An arginine on an exposed β-strand stands in the middle of this site, with valines on one side and a phenylalanine and a short helix on the other. The target is a DUF3143 domain-containing protein from Synechocystis, possibly just one domain of it, and the binder is a 124-residue nanobody. The structures and all effects on binding come from a prediction model, so treat them as plausible guesses rather than measurements.

Target sequence: MSLPAPETPLYNHPLPQLERWLMTLGCQQNRGDRHCWFLKQGDWDAELSLDTEELVVCYFPHQQQRKVVRSFKYSLSRQDVEAAVLEGP

Starting nanobody: QVQLQESGGGLVQAGESLRLSCAASGGTSSIKGMGWFRQAPGKEREFVASIDVRLGSTYAMDFVKGRFTISRDNSKNTLYLQMNSLKPEDTAVYYCAARNRPGGPLKASDYDYWGQGTQVTVSS

Computed backbone of the complex, before any changes:
Amino acid sequence: MSLPAPETPLYNHPLPQLERWLMTLGCQQNRGDRHCWFLKQGDWDAELSLDTEELVVCYFPHQQQRKVVRSFKYSLSRQDVEAAVLEGP
Amino acid sequence: QVQLQESGGGLVQAGESLRLSCAASGGTSSIKGMGWFRQAPGKEREFVASIDVRLGSTYAMDFVKGRFTISRDNSKNTLYLQMNSLKPEDTAVYYCAARNRPGGPLKASDYDYWGQGTQVTVSS
């Protein structure tokens, strides 16, 4: 099943489509908490949480910096959130 | 030219709350982001939280996650920082800042405009 158009707000994605989207980004779902996802990149890792009110991204920079939390409202488009998440901390 | 004015600081006991406000005026249409920094005596200014104007997404340091909430009232060009469960370690001068350019929302050097600061003192 294909994803909605990229400009579609996240809240117009049923949960299976949000999960498929996260898989296409290279995220891996936490076995113990199905709302929690992990993403590994060259300069940072991230923990993404599909919280009730927001998508919450906790960044872990590889250079031993303090963790940074970024939050996105589900009213934002998938393409805007994808671009912002992949920019990193 | 953008001008920023903080208010809402004061002396409180540990565990209490404060709400900081920052009113923006002047050429505010070019602002890309707004944020809060703080500086304790003898320490460097550190990032606390910020908001992106276009997306409305927020950044926060992990040490304030769950205690501080940043928000912005678009109609009044006012930035807020709701600070709950305050600790003595939160004692600092809090500065409002705004940036006109893309870049690292966490770095003070990327912010173009600064307020005068408001003192927050948390006693044990």
């Amino acid at each position: 099943m294909s994803l909605p158009a990229p400009e579609t707000p996240l809240y117009n994605h049923p949960l299976p489509q949000l999960e498929r989207w996260l898989m296409t980004l290279g995220c891996q779902q936490n076995r113990g908490d199905r709302h929690c996802w992990f993403l590994k990149q060259g300069d940072w890792d991230a923990e993404l949480s599909l919280d009730t009110e927001e998508l919450v991204v906790c960044y872990f920079p590889h250079q031993q910096q303090r963790k940074v939390v970024r939050s996105f409202k589900y009213s934002l488009s998938r393409q805007d959130v994808e671009a912002a998440v992949l920019e990193g901390p | 030219q953008v001008q920023l004015q903080e208010s809402g600081g004061g002396l409180v006991q540990a565990g209490e709350s404060l709400r900081l406000s920052c009113a923006a005026s002047g050429g505010t249409s070019s602002i890309k982001g707004m944020g809060w920094f703080r500086q304790a005596p003898g320490k460097e200014r550190e990032f606390v939280a910020s908001i992106d104007v276009r997306l409305g997404s927020t950044y926060a340091m992990d040490f304030v996650k769950g205690r501080f909430t940043i928000s912005r009232d678009n109609s009044k060009n006012t930035l807020y920082l709701q600070m709950n469960s305050l600790k003595p370690e939160d004692t600092a001068v809090y500065y409002c800042a705004a940036r006109n350019r893309p870049g690292g929302p966490l770095k003070a050097s990327d912010y173009d405009y600064w307020g005068q600061g408001t003192q927050v003192t948390v006693s044990s």

Numbering is sequential along each chain, with no antibody scheme applied. At the start, the binder's Thr58, Ala60 and Asp62 make backbone hydrogen bonds with the target's Ser71, Val69 and Lys67, while its Ser57 and Tyr59 hydrogen-bond to that central arginine, Arg70. Every substitution is made in the binder and compared with the parent sequence, meaning the best design so far.

Y59V, in CDR2, ranks worse than the parent sequence. Tyrosine both lies against the target's Arg70 and hydrogen-bonds to it. Valine keeps only the packing, and the neighboring bond from the binder's Ser57 disappears too, which probably leaves the arginine short of polar partners.

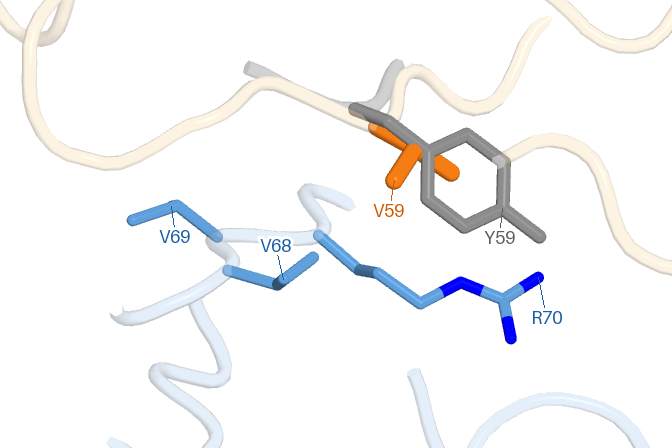
Y59V beside the target's Val68, Val69 and Arg70, with the old side chain in gray, the new one in orange and target residues in blue. These views use one predicted model apiece and draw its polar contacts as dashes; the discussion ignores those that don't recur across predictions.

S57F, also in CDR2, has a strongly negative predicted effect. The serine bonds to Arg70 and touches the target's Phe72. A phenyl ring cannot supply that hydrogen bond, and the model finds no reliable placement for this design.

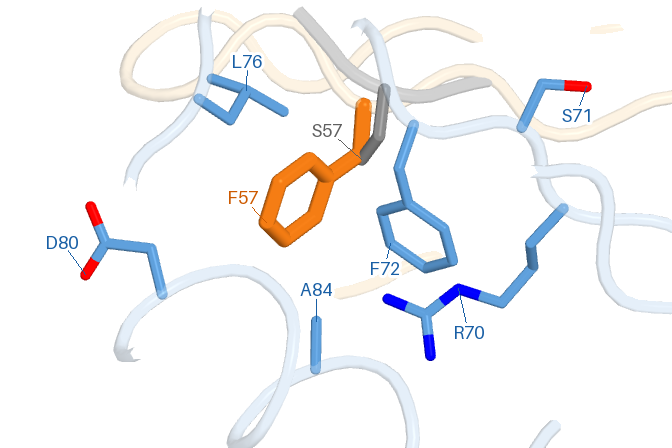
S57F with the target's Arg70, Phe72, Leu76, Asp80 and Ala84.

With L106D, predicted affinity is much lower. This CDR3 leucine rests on the target's Val68, and with aspartate the docking becomes uncertain. A charged group is presumably a poor match for a hydrophobic valine.

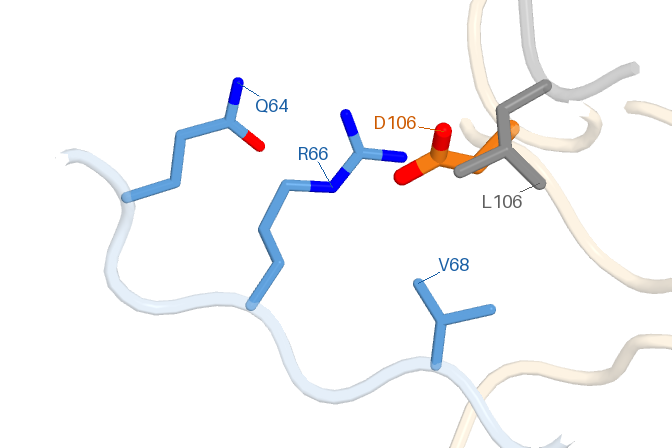
L106D near the target's Gln64, Arg66 and Val68.

Y59I ranks far worse. Like valine, isoleucine lacks the hydroxyl that tyrosine offers Arg70, but this time no dependable complex emerges. The contacts do not explain why it fares worse than valine.

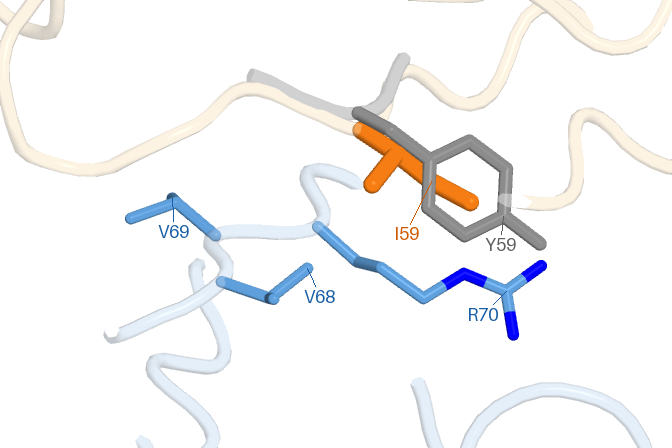
Y59I beside the target's Val68, Val69 and Arg70.

S57Y underperforms badly in silico, with no trustworthy binding mode. Tyrosine retains a hydroxyl, but at the far end of a ring, where it is unlikely to reproduce serine's bond to Arg70.

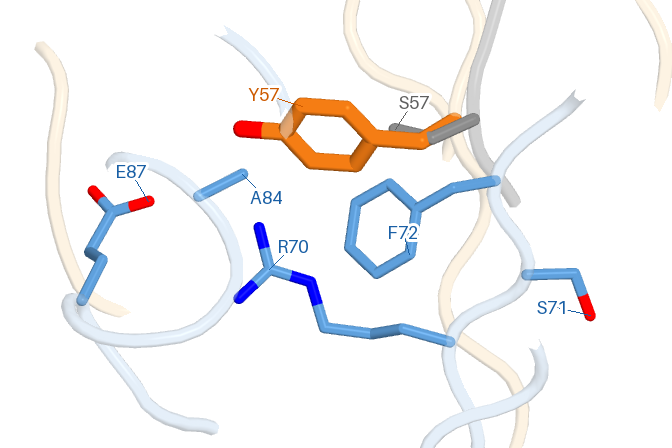
S57Y with the target's Arg70, Phe72, Ala84 and Glu87.

For L106T, predicted binding is much weaker, and the model cannot settle on a pose. Threonine is uncharged, so charge alone seems not to be the issue here. Both it and aspartate are shorter and more polar than leucine, suggesting that the target's Val68 needs a hydrophobic partner with enough reach.

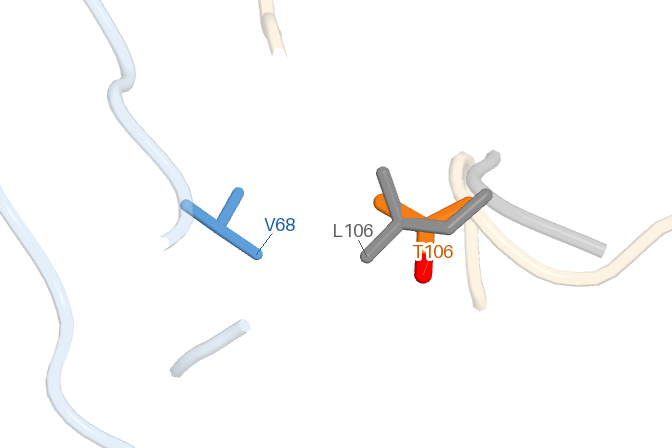
L106T next to the target's Val68.

G104S leaves the ranking about the same. Neither glycine nor serine at this CDR3 position makes a consistent contact with the target, so the parent sequence keeps its glycine.

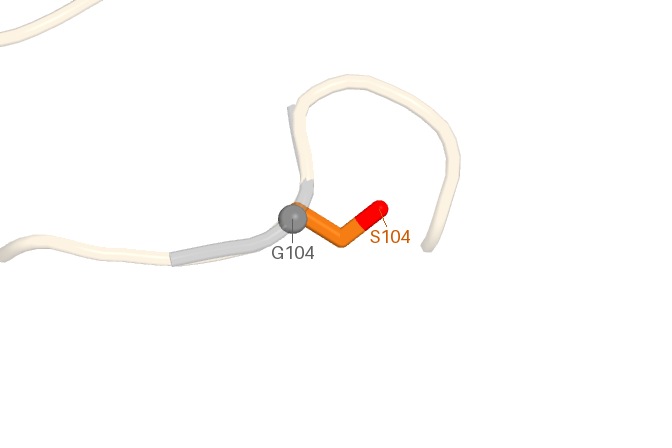
G104S, with no target residue close enough to be drawn.

L55Y ranks far below the parent sequence. This CDR2 leucine nestles against the target's Leu76 and Asp80, where a loop runs into the helix. Tyrosine gives no credible complex, perhaps because its long, flat ring does not fit that spot.

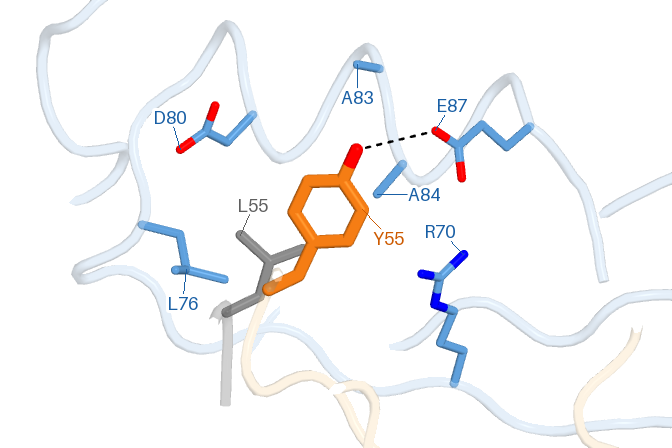
L55Y among the target's Leu76, Asp80, Ala83, Ala84 and Glu87.

With S57N, the predicted effect is sharply negative and the binder's position is unresolved. Asparagine is fairly small and can form hydrogen bonds, yet it apparently cannot stand in for serine between Arg70 and Phe72.

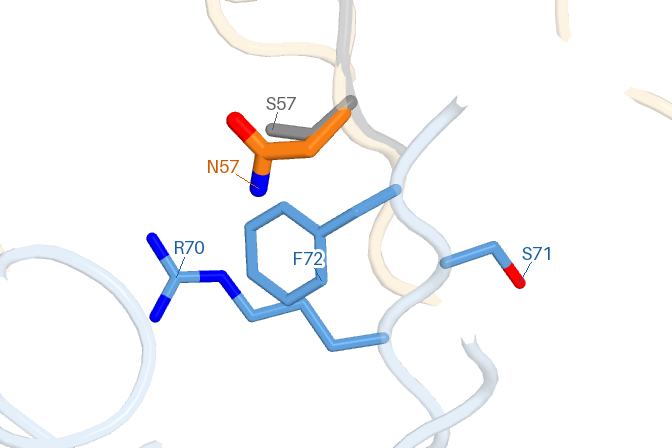
S57N beside the target's Arg70, Ser71 and Phe72.

S57R gives much lower predicted affinity, again without a reliable pose. It replaces a hydrogen-bond partner of Arg70 with a long side chain of like charge. Since aromatic, amide and basic replacements all fare poorly, this parent sequence seems to depend on serine's small size or its particular bond.

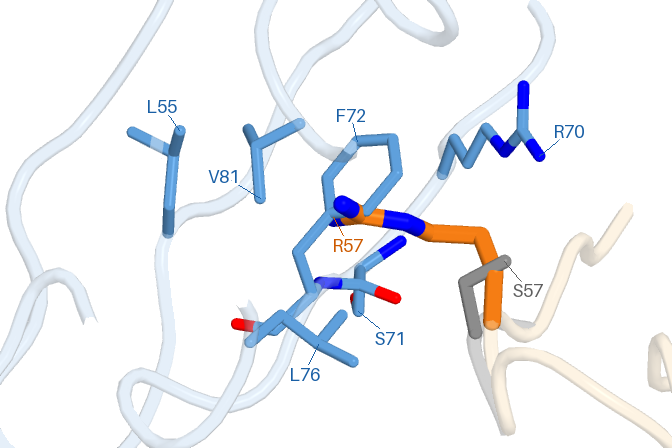
S57R laid onto the parent's pose, with the target's Arg70, Ser71, Phe72, Leu76 and Val81.

Y59D ranks far better and becomes the parent sequence. Aspartate still packs against Arg70, and it replaces tyrosine's hydrogen bond with a salt bridge. Charge pairing is the likely advantage, since neither valine nor isoleucine helps here. The gain comes even though the binder's Phe63 leaves the target's Arg66 and Ser57 no longer bonds to Arg70.

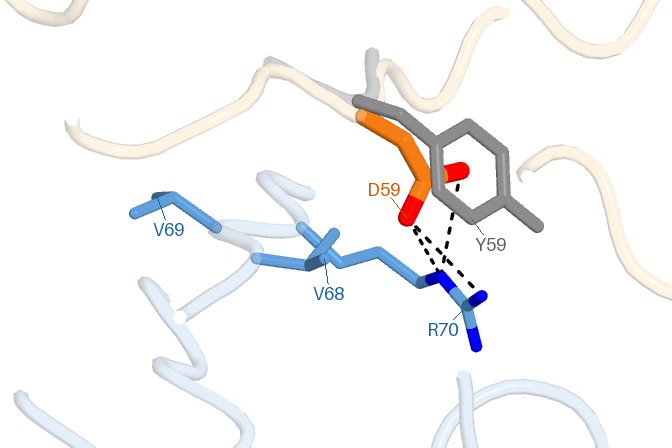
Y59D beside the target's Val68, Val69 and Arg70.

R54P makes predicted binding far weaker, with no convincing docked structure. The binder's Arg54, in CDR2, forms a salt bridge with Asp80 on the target's helix. Proline removes the charge and also restricts the loop backbone, and either could be responsible.

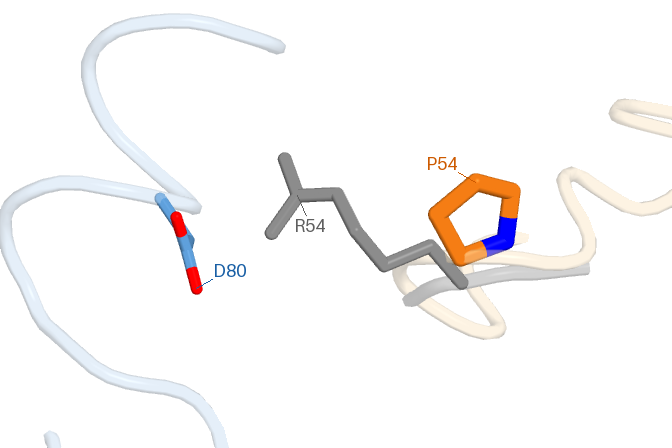
R54P laid onto the parent's pose, near the target's Asp80.

S57F, now alongside Asp59, outperforms the parent sequence in silico and is carried forward. Serine here only touches Phe72, whereas the phenyl ring packs against the target's Arg70, Phe72 and Ala84, spanning strand and helix. The same substitution ranks far worse next to Tyr59. A plausible reading is that once aspartate pairs with the arginine, serine has no hydrogen bond left to lose, and the position is free to add hydrophobic surface.

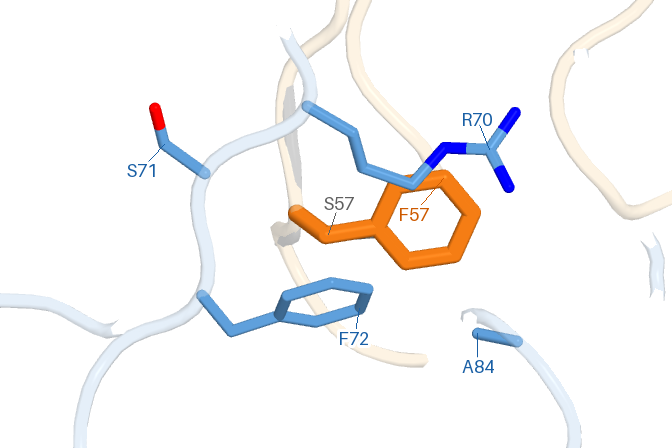
S57F with the target's Arg70, Ser71, Phe72 and Ala84.

L55Y, on this updated parent sequence, ranks far worse. The ring contacts the target's Asp80 and Ala84 but gives up Leu76, and the salt bridge from the binder's Arg54 to Asp80 is lost. Tyrosine seems to shift along the helix instead of filling the leucine's place.

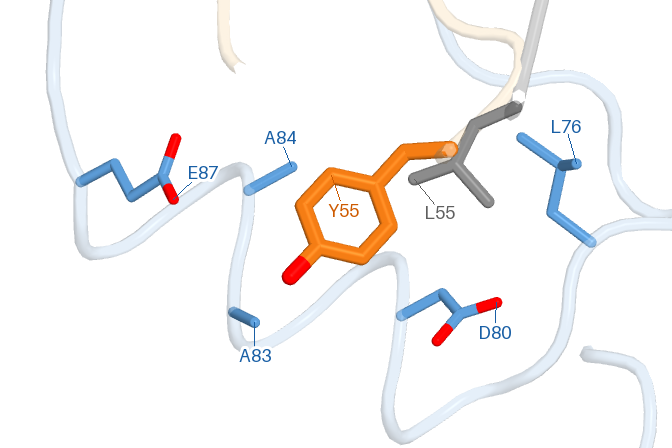
L55Y among the target's Leu76, Asp80, Ala83, Ala84 and Glu87.

For F57A, predicted affinity is far lower. Alanine still touches Phe72 but reaches neither Arg70 nor Ala84, and the distant salt bridge between the binder's Glu46 and the target's Arg66 also drops out. This supports the idea that the ring contributes through its broad packing.

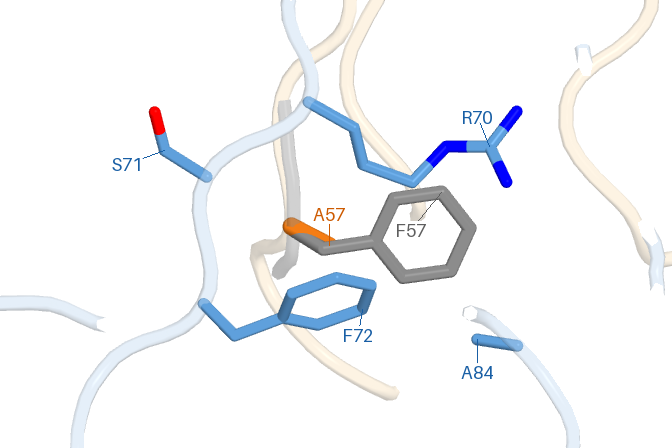
F57A with the target's Arg70, Ser71, Phe72 and Ala84.

T58R, in CDR2, has an essentially neutral predicted effect, so threonine stays. The backbone bond to Ser71 survives, and arginine adds a salt bridge to the target's Glu54. The binder's Met61 also picks up Val68 and its Gly104 makes a backbone bond to Arg70, while Glu46 loses its pairing with Arg66. These changes may offset one another; an added salt bridge need not improve a design.

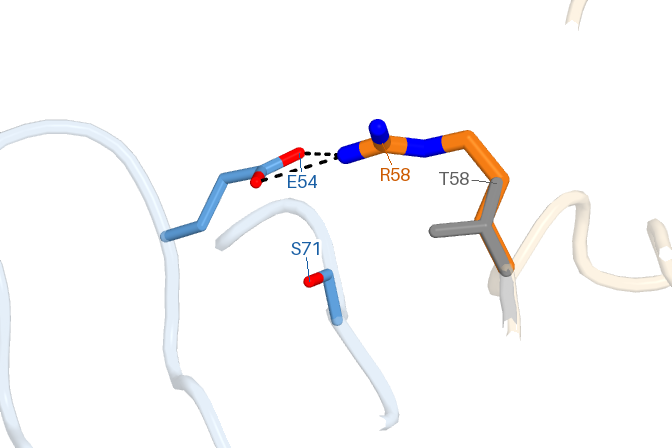
T58R near the target's Glu54 and Ser71.

L55F underperforms heavily in silico. Like tyrosine, phenylalanine trades the target's Leu76 for Ala84, keeps touching Asp80 and costs the binder's Arg54 its salt bridge. That points to the ring's shape, more than tyrosine's hydroxyl, as the problem.

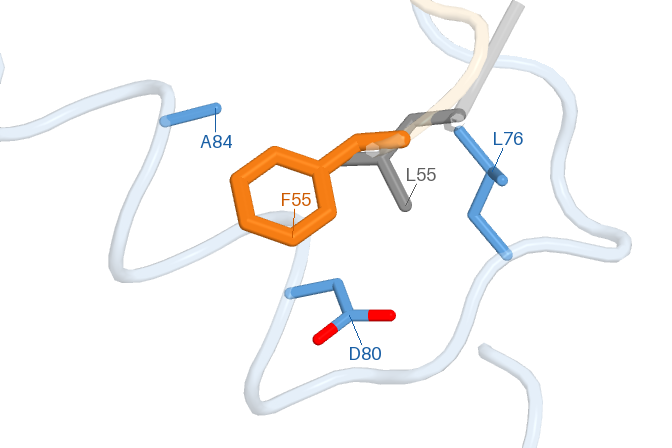
L55F with the target's Leu76, Asp80 and Ala84.

F57Q ranks much worse. Glutamine is long enough to touch Arg70 and Phe72, but it misses Ala84. A flexible, polar side chain probably covers this patch less well than a flat hydrophobic ring.

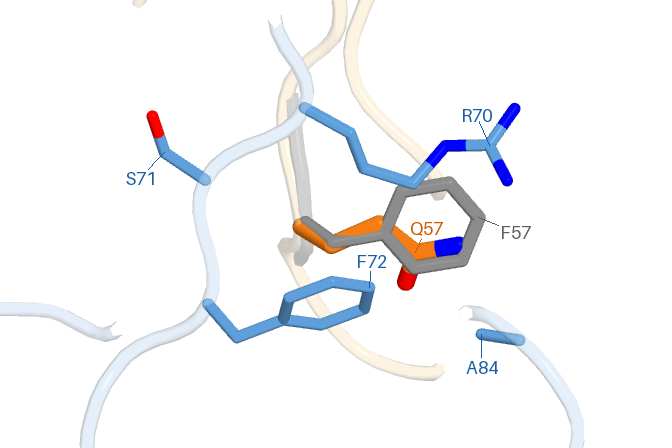
F57Q with the target's Arg70, Ser71, Phe72 and Ala84.

The best design overall carries Y59D and S57F. It ranks far better than the starting nanobody, and its interface is predicted with confidence.

Final nanobody: QVQLQESGGGLVQAGESLRLSCAASGGTSSIKGMGWFRQAPGKEREFVASIDVRLGFTDAMDFVKGRFTISRDNSKNTLYLQMNSLKPEDTAVYYCAARNRPGGPLKASDYDYWGQGTQVTVSS

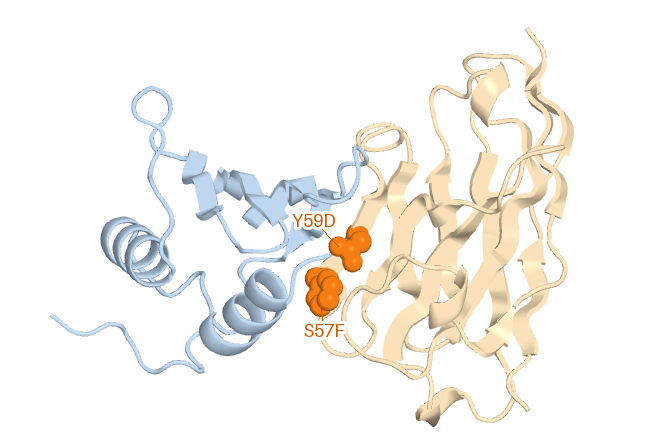
The whole final complex, with the target in pale blue, the binder in pale orange and the side chains of Phe57 and Asp59 as orange spheres.

For this target, the predictions favor a binder that lies along the exposed strand, with positions 58, 60 and 62 making backbone bonds to the target's Ser71, Val69 and Lys67. They favor aspartate at binder position 59 to pair with Arg70 and, with that in place, phenylalanine at 57 to cover Arg70, Phe72 and Ala84. They also favor keeping the binder's Arg54 opposite Asp80, Leu55 against Leu76 and Asp80, and Leu106 on Val68, where it also touches Pro89 in the final model. Arginine at 58 and serine at 104 are tolerated without clear benefit.

The models argue against aromatic rings at 55, proline at 54, valine or isoleucine at 59, short polar residues at 106, and alanine or glutamine in place of Phe57. Choose positions 57 and 59 together, because the ring at 57 is predicted to help beside aspartate and to hurt beside tyrosine.